Client: The target is PTS sugar transporter subunit IIB from Bacillaceae, with this sequence: MRNILLVCAAGMSTSLLVQKMEKEAASMGHEGKIWAVSVDEINAHIDSADIVLVGPQIRYKLPKLKELGNEKGIPVEMINPSDYGMMNARNILEASFKILDGKGA

The starting minibinder is: SEDLSEEELDELAKRVERARYEFYKVMERYGGRLTPDERREAMRAKMAFVREDYDEFFRRVDRYIRRVRRRN

A model of the two together, with the target as the first chain:
Amino acid sequence: MRNILLVCAAGMSTSLLVQKMEKEAASMGHEGKIWAVSVDEINAHIDSADIVLVGPQIRYKLPKLKELGNEKGIPVEMINPSDYGMMNARNILEASFKILDGKGA
Amino acid sequence: SEDLSEEELDELAKRVERARYEFYKVMERYGGRLTPDERREAMRAKMAFVREDYDEFFRRVDRYIRRVRRRN
């Protein structure tokens, strides 16, 4: 079971991406929660996540978010801007699973 | 220096997210009925976002939404 938390500026635009990722994850036979929160809400949610994915529009917050993840043993990675911009849910999931498998990128 | 403050970056990021939300909401509602021209405009908006050219992104999203809504 792999819980994937997306972090964005306001929490609204990512809901469609979450829906697409849920459909792709189901078709790939993966289990786990996929949800999105605003960056201001991350502390209330990060302990439930196995990986945190950060929207490229808030990349300037990435160093602090990676510090938080490191403290909790949770990988924090920025979503590839092309995949995010194109809503390529499968690529985002595959990249996430490679990281969770511990050796991806 | 022309660097944006953290407050300005926060504000920009929220504007980008709001524009992106409206863009994909319109695309979801009308996606099966987009003309080839509307599909090209949508792609240009996506590419502006990918390049992090947010001024162009805002202009192209607004243009795209106006064209699609005018037809509907």

Where do they meet?

Consultant: Every structure and binding effect described here is predicted, not measured. The binder's first helix crosses the target's C8 to S13 stretch, with binder E17 hydrogen-bonding to the backbone there and to the S13 side chain. Binder E6, L9 and D10 engage target Y60 and K61. The second helix covers target P56 and the region from S82 to M86, and binder E52, in a loop, forms a salt bridge with target R59.

Client: The first trial combines E17L in the first helix with F49L in the second. What happens?

Consultant: The predicted effect is strongly negative, and no reliable binding arrangement emerges. Leucine cannot make the hydrogen bonds that E17 makes to target A9, A10, M12 and S13. It also offers less surface than the F49 ring, which lies against target P56, Y84 and G85. Either replacement could be responsible.

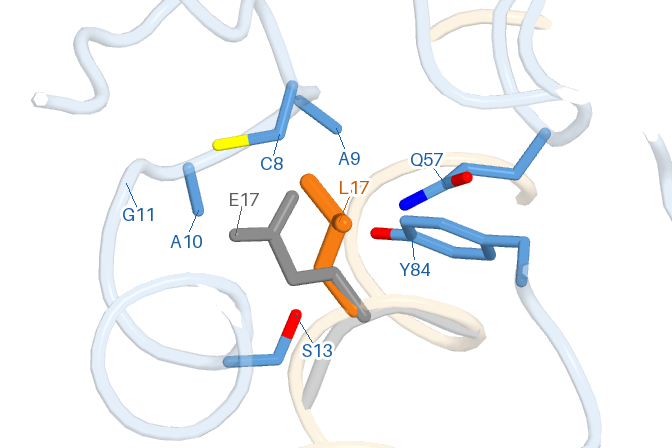
E17L overlaid on the earlier pose near target C8 to G11 and S13, with the old side chain gray, the new one orange and target residues blue. The close-ups each come from a single predicted structure, whose polar contacts are dashed; the text counts only contacts that most of the models share.

Client: What about E17A alone?

Consultant: It is predicted to bind far more weakly, again without a dependable pose. Alanine removes both the carboxylate and the reach of glutamate. Backbone NH groups at the start of a helix often welcome a negative charge, so I infer that E17 anchors the binder in this way.

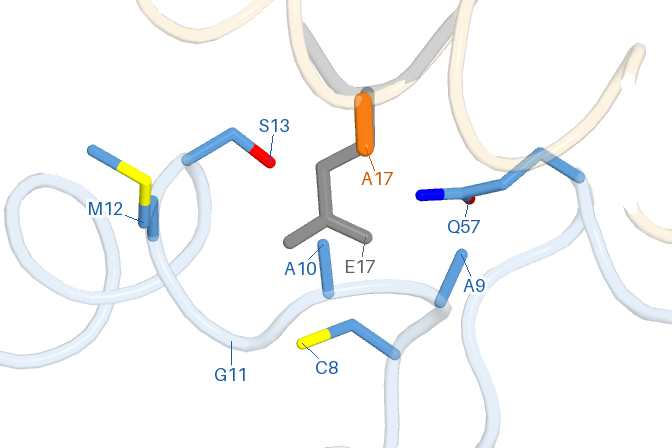
E17A overlaid on the earlier pose beside target C8 to S13 and Q57.

Client: And E17D with M43Q, in the second helix?

Consultant: Predicted binding is essentially unchanged, so the starting design remains the running best. The shorter aspartate no longer reaches target C8 or A9, but hydrogen-bonds to the backbone from A10 through S13 and to the S13 side chain. Q43 only grazes target M86, where methionine rested, while binder R18 picks up target M12. Keeping the carboxylate appears to preserve the anchor.

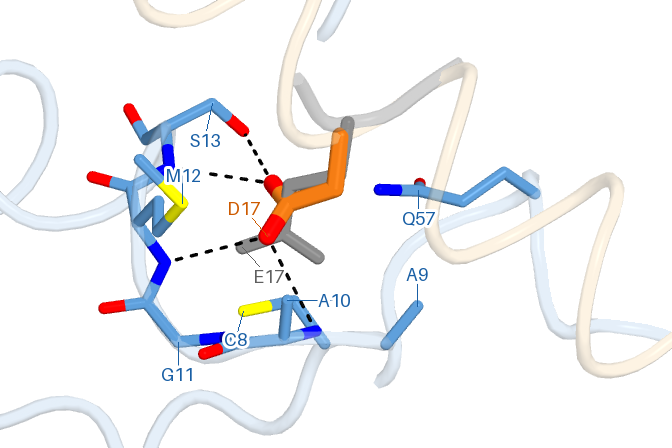
E17D beside target C8 to S13 and Q57.

Client: How do E6F, L9F and E17R fare together, all in the first helix?

Consultant: They bring a large predicted loss, and the binder has no trustworthy placement. Phenylalanine cannot replace the E6 salt bridge to target K61, and it is bulkier than L9 beside target Y60. Arginine reverses the charge at 17. That fits the need for an acid there, although the three effects cannot be separated.

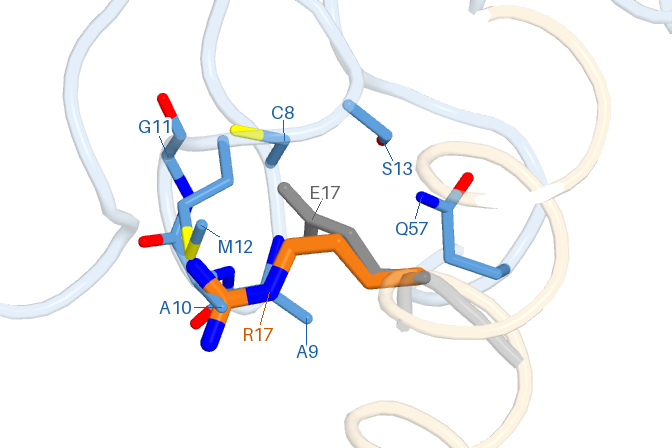
E17R overlaid on the earlier pose near target C8 to S13 and Q57.

Client: What follows from E6R, R20K and F49V?

Consultant: The modelled interface deteriorates sharply, leaving the pose uncertain. Arginine at 6 would face the like-charged target K61. Lysine may not reproduce the hydrogen bond from binder R20 to the backbone of target Y84, and valine is much smaller than the F49 ring. Any of these could contribute.

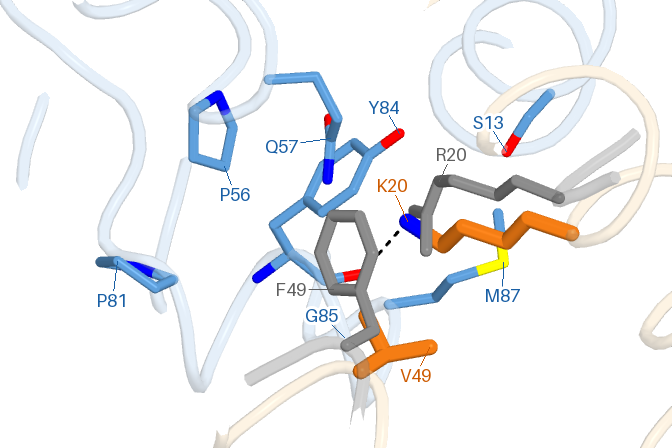
R20K and F49V with target S13, P56, Q57, P81, Y84, G85 and M87.

Client: Suppose E17D comes with R20V and, in the second helix, K46Y?

Consultant: The predicted effect is positive, and this becomes the running best. D17 hydrogen-bonds to target M12, S13 and Q57. V20 gives up arginine's bond to target Y84 but stays against S13. Whereas K46 touched only target M86, Y46 spreads over S82, G85 and M86 and hydrogen-bonds to the S82 backbone. Binder F49 also gains target P81, while M43 and M47 leave M86. The broader tyrosine contact is a plausible benefit, but no replacement is isolated.

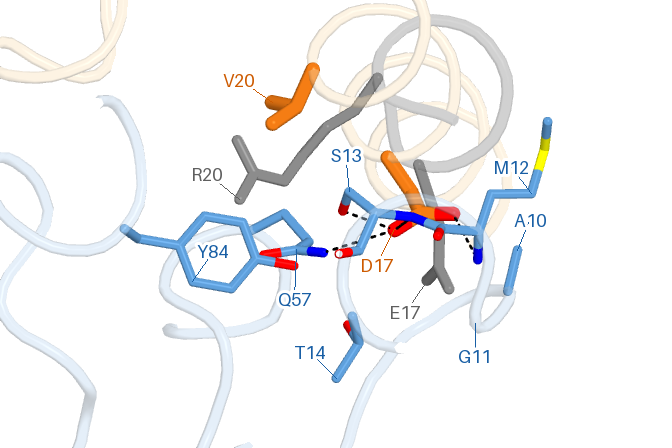
E17D and R20V beside target A10 to T14, Q57 and Y84.

Client: On that design, what do V20N and Y24D do in the first helix?

Consultant: They are predicted to impair binding. N20 only brushes target S13 and Y84. D24 keeps contact with target M87 but loses tyrosine's hydrogen bond and packing with target K20, and binder V50 leaves target S82. Small polar side chains may suit this partly hydrophobic surface poorly.

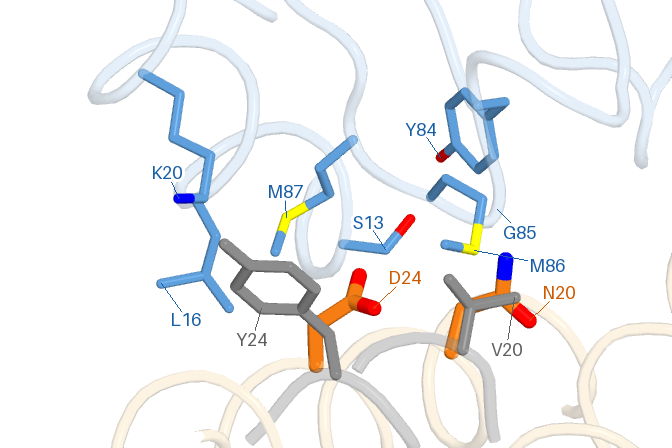
V20N and Y24D near target S13, L16, K20 and Y84 to M87.

Client: What about K14R in the first helix with F57Y in the third?

Consultant: This pair is predicted to bind more tightly, and both replacements join the running best. K14 touches target A9, while the longer arginine covers A10 as well. Binder position 57 has no persistent target contact with either ring. Arginine offers the visible explanation, though an indirect contribution from tyrosine remains possible.

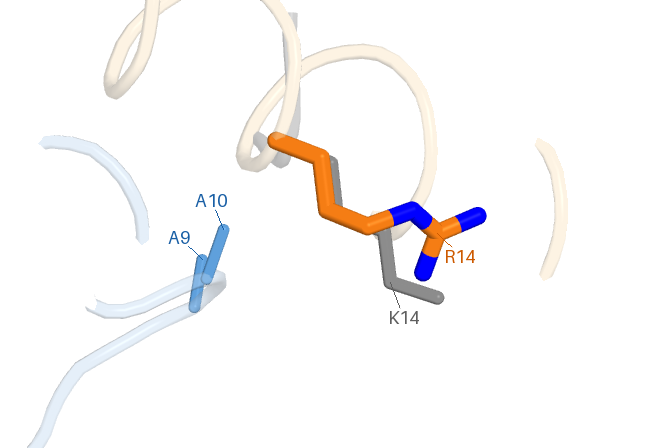
K14R beside target A9 and A10.

Client: Next is one replacement in each helix: V20I, F49W and Y54Q.

Consultant: The result is a large predicted loss. I20 keeps valine's contacts with target S13 and Y84, and position 54 stays at the fringe. W49, however, loses phenylalanine's hold on target P56, P81, Y84 and G85, and binder Y24 trades target L16 and K20 for backbone bonds to G85 and M86. Tryptophan may be too large for the space, though it is not tested alone.

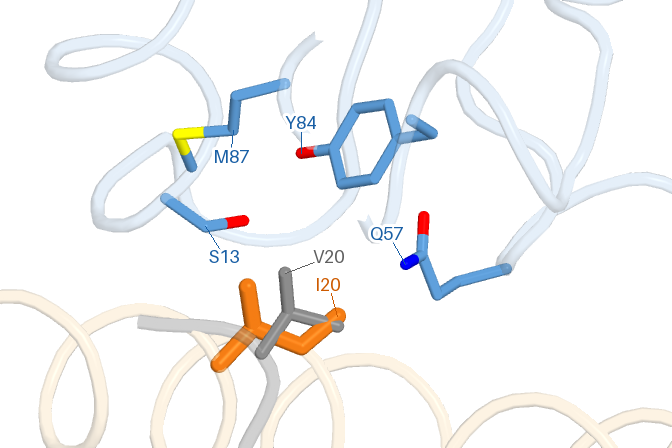
V20I with target S13, Q57, Y84 and M87.

Client: Does K25R, in the first helix, make a difference?

Consultant: Predicted binding stays about level, and the running best keeps lysine. Both side chains only skim target L16, so exchanging one long, positive residue for another probably alters little.

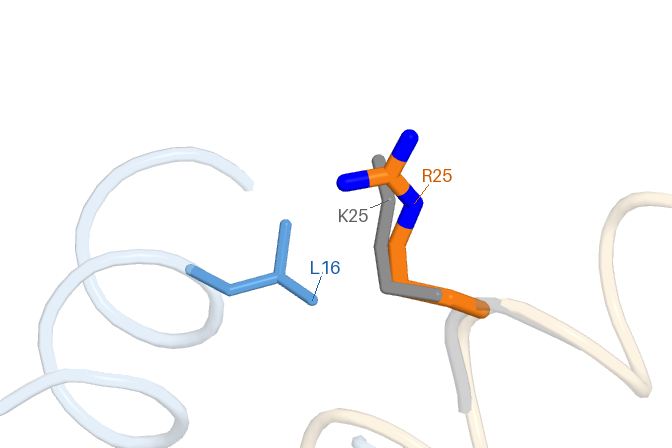
K25R beside target L16.

Client: How about Y24L with Y46M?

Consultant: The modelled interface deteriorates. L24 touches target L16, M86 and M87 but loses the link to target K20. M46 covers the same target residues as tyrosine, without the hydrogen bond to the S82 backbone. That missing bond may matter, but the pair leaves the cause open.

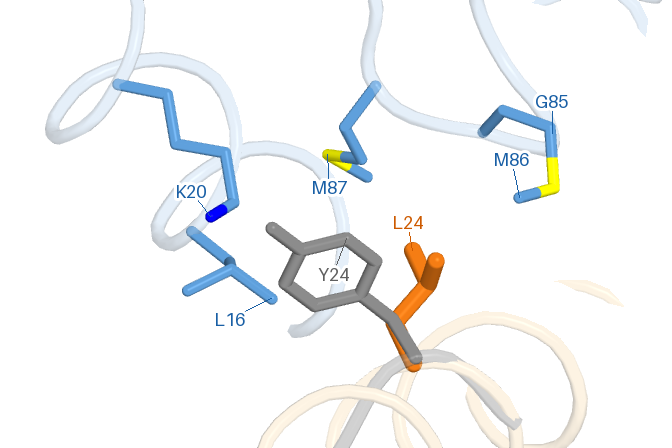
Y24L among target L16, K20 and G85 to M87.

Client: And L9I, early in the first helix?

Consultant: It is predicted to impair binding severely. Isoleucine still touches target Y60, but the backbone hydrogen bond between them disappears. Neighbouring binder D10 also loses its backbone bond with Y60 and its salt bridge to target K61. Branching close to the backbone may disturb the fit of this end of the helix.

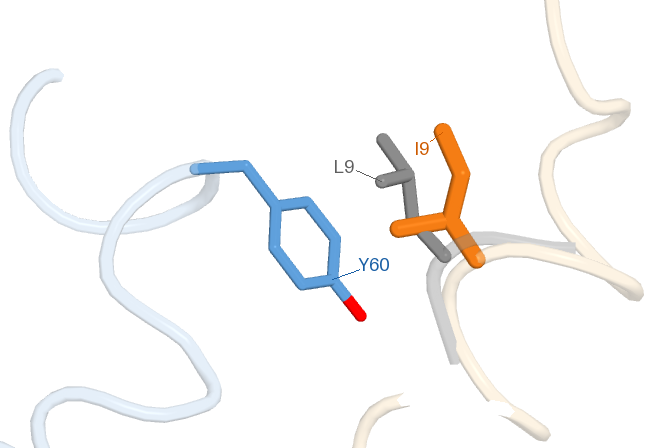
L9I beside target Y60.

Client: What does Y21M do, further along that helix?

Consultant: Its predicted effect is negative. Tyrosine spans target M12, S13 and L16, whereas methionine retains only M12 and S13. Binder D17 gains a bond to the target G11 backbone, apparently too little to compensate. A broad ring seems to cover this surface better than a narrow, flexible chain.

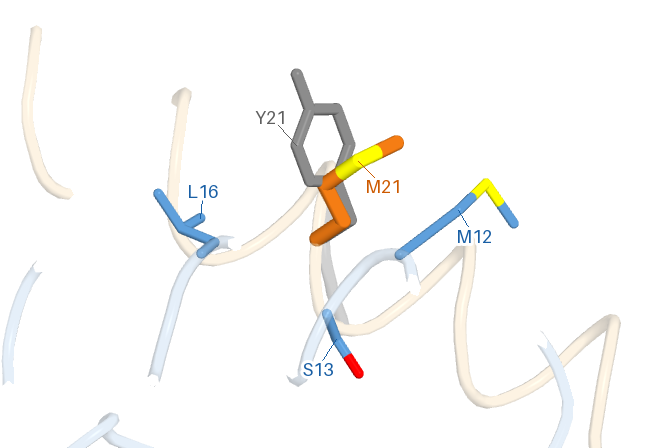
Y21M against target M12, S13 and L16.

Client: What happens with F49M?

Consultant: This variant is predicted to bind much more weakly. Methionine holds none of the ring's contacts with target P56, P81, Y84 and G85, and the binder shifts. Despite new backbone bonds elsewhere, binder Y21 loses target S13, and Y24 loses target L16 and K20. The rigid ring probably helps seat the whole binder.

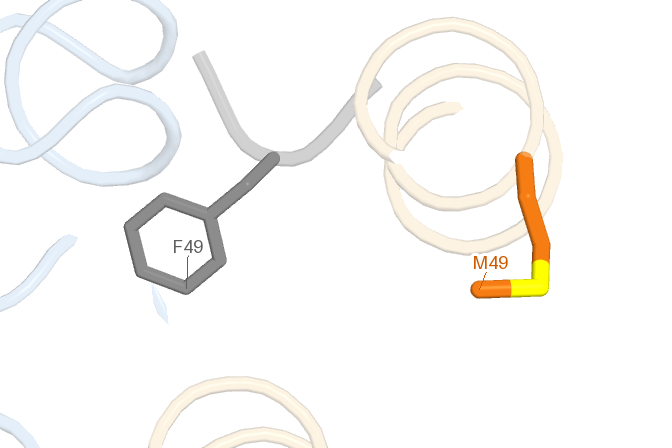
F49M, with the old binder overlaid on the new pose and no target residue near enough to be drawn.

Client: And Y24V by itself?

Consultant: The modelled interface improves, making this the running best. Valine keeps target L16 and M87 while giving up tyrosine's hydrogen bond to target K20. Binder E28 now forms a salt bridge with that lysine, and binder F23 reaches target M86. A compact hydrophobic residue may leave room for its neighbours to engage. The earlier aspartate and leucine came with other replacements, so they are not clean comparisons.

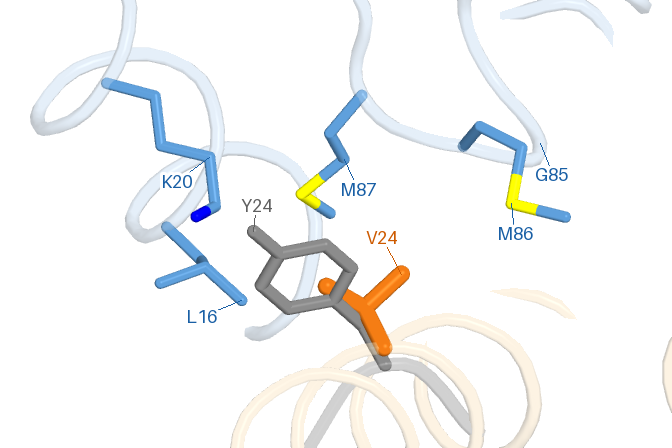
Y24V among target L16, K20 and G85 to M87.

Client: What of R29E in the first helix with Y54F in the third?

Consultant: The predicted effect is heavily negative. Position 29 has no lasting target contact before or after, and F54 loses only tyrosine's faint touch on target P56 and Q57. These contacts do not explain so large a loss.

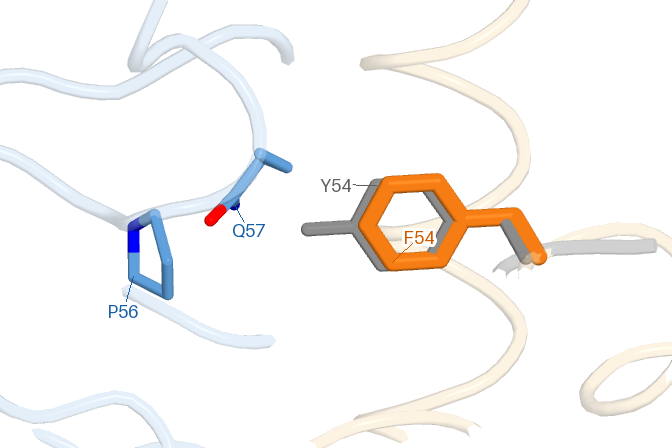
Y54F near target P56 and Q57.

Client: How does F49L fare alone?

Consultant: It gives a predicted loss and is not carried forward. Leucine keeps target G85 but loses P56, P81 and Y84, and binder R14 comes away from target A9 and A10. As with methionine, being hydrophobic seems insufficient without phenylalanine's shape.

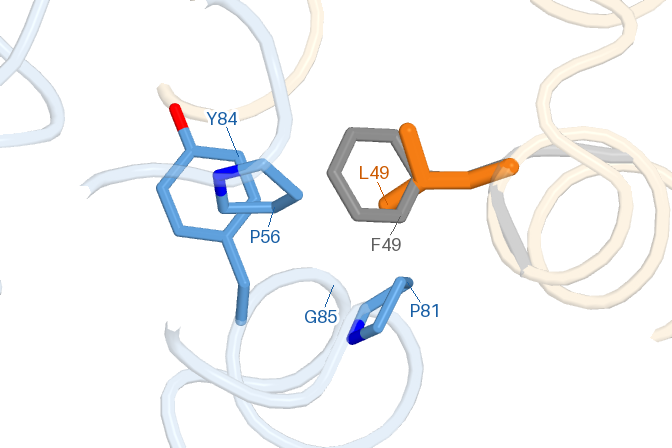
F49L with target P56, P81, Y84 and G85.

Client: Which design is best overall?

Consultant: The one carrying K14R, E17D, R20V, Y24V, K46Y and F57Y. It is predicted to bind far more tightly than the start, with a confidently modelled interface. Its sequence is: SEDLSEEELDELARRVDRAVYEFVKVMERYGGRLTPDERREAMRAYMAFVREDYDEYFRRVDRYIRRVRRRN

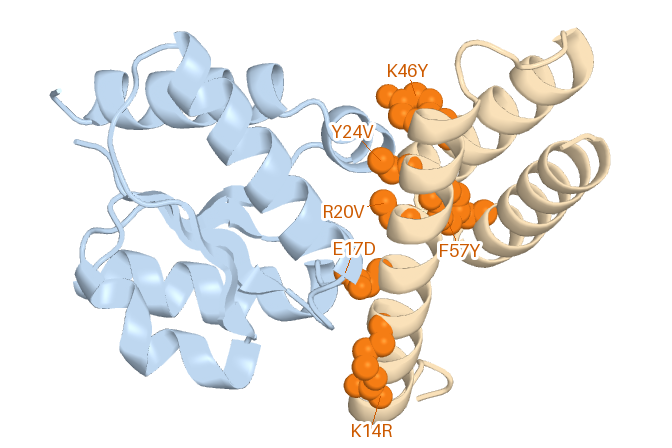
The final complex, with the target pale blue, the binder pale orange and the side chains that differ from the start as orange spheres.

Client: So what does this target want from a binder?

Consultant: The predictions favor an acid at binder position 17 to hydrogen-bond around target M12 and S13, and phenylalanine at 49 against target P56, P81, Y84 and G85. They favor leucine at 9 beside target Y60, with nearby acids facing K61. Tyrosine at 21 covers target M12 and L16, and a compact valine at 24 accompanies a salt bridge from binder E28 to target K20. Arginine at 14, valine at 20 and tyrosine at 46 belong to favorable combinations, so their individual value is less certain.

The predictions argue against removing the acid at 17, using isoleucine at 9, or exchanging the rings at 21 and 49 for flexible chains. Tryptophan at 49, small polar residues at 20 and 24, and R29E with Y54F also fare poorly, though only combinations support those cautions.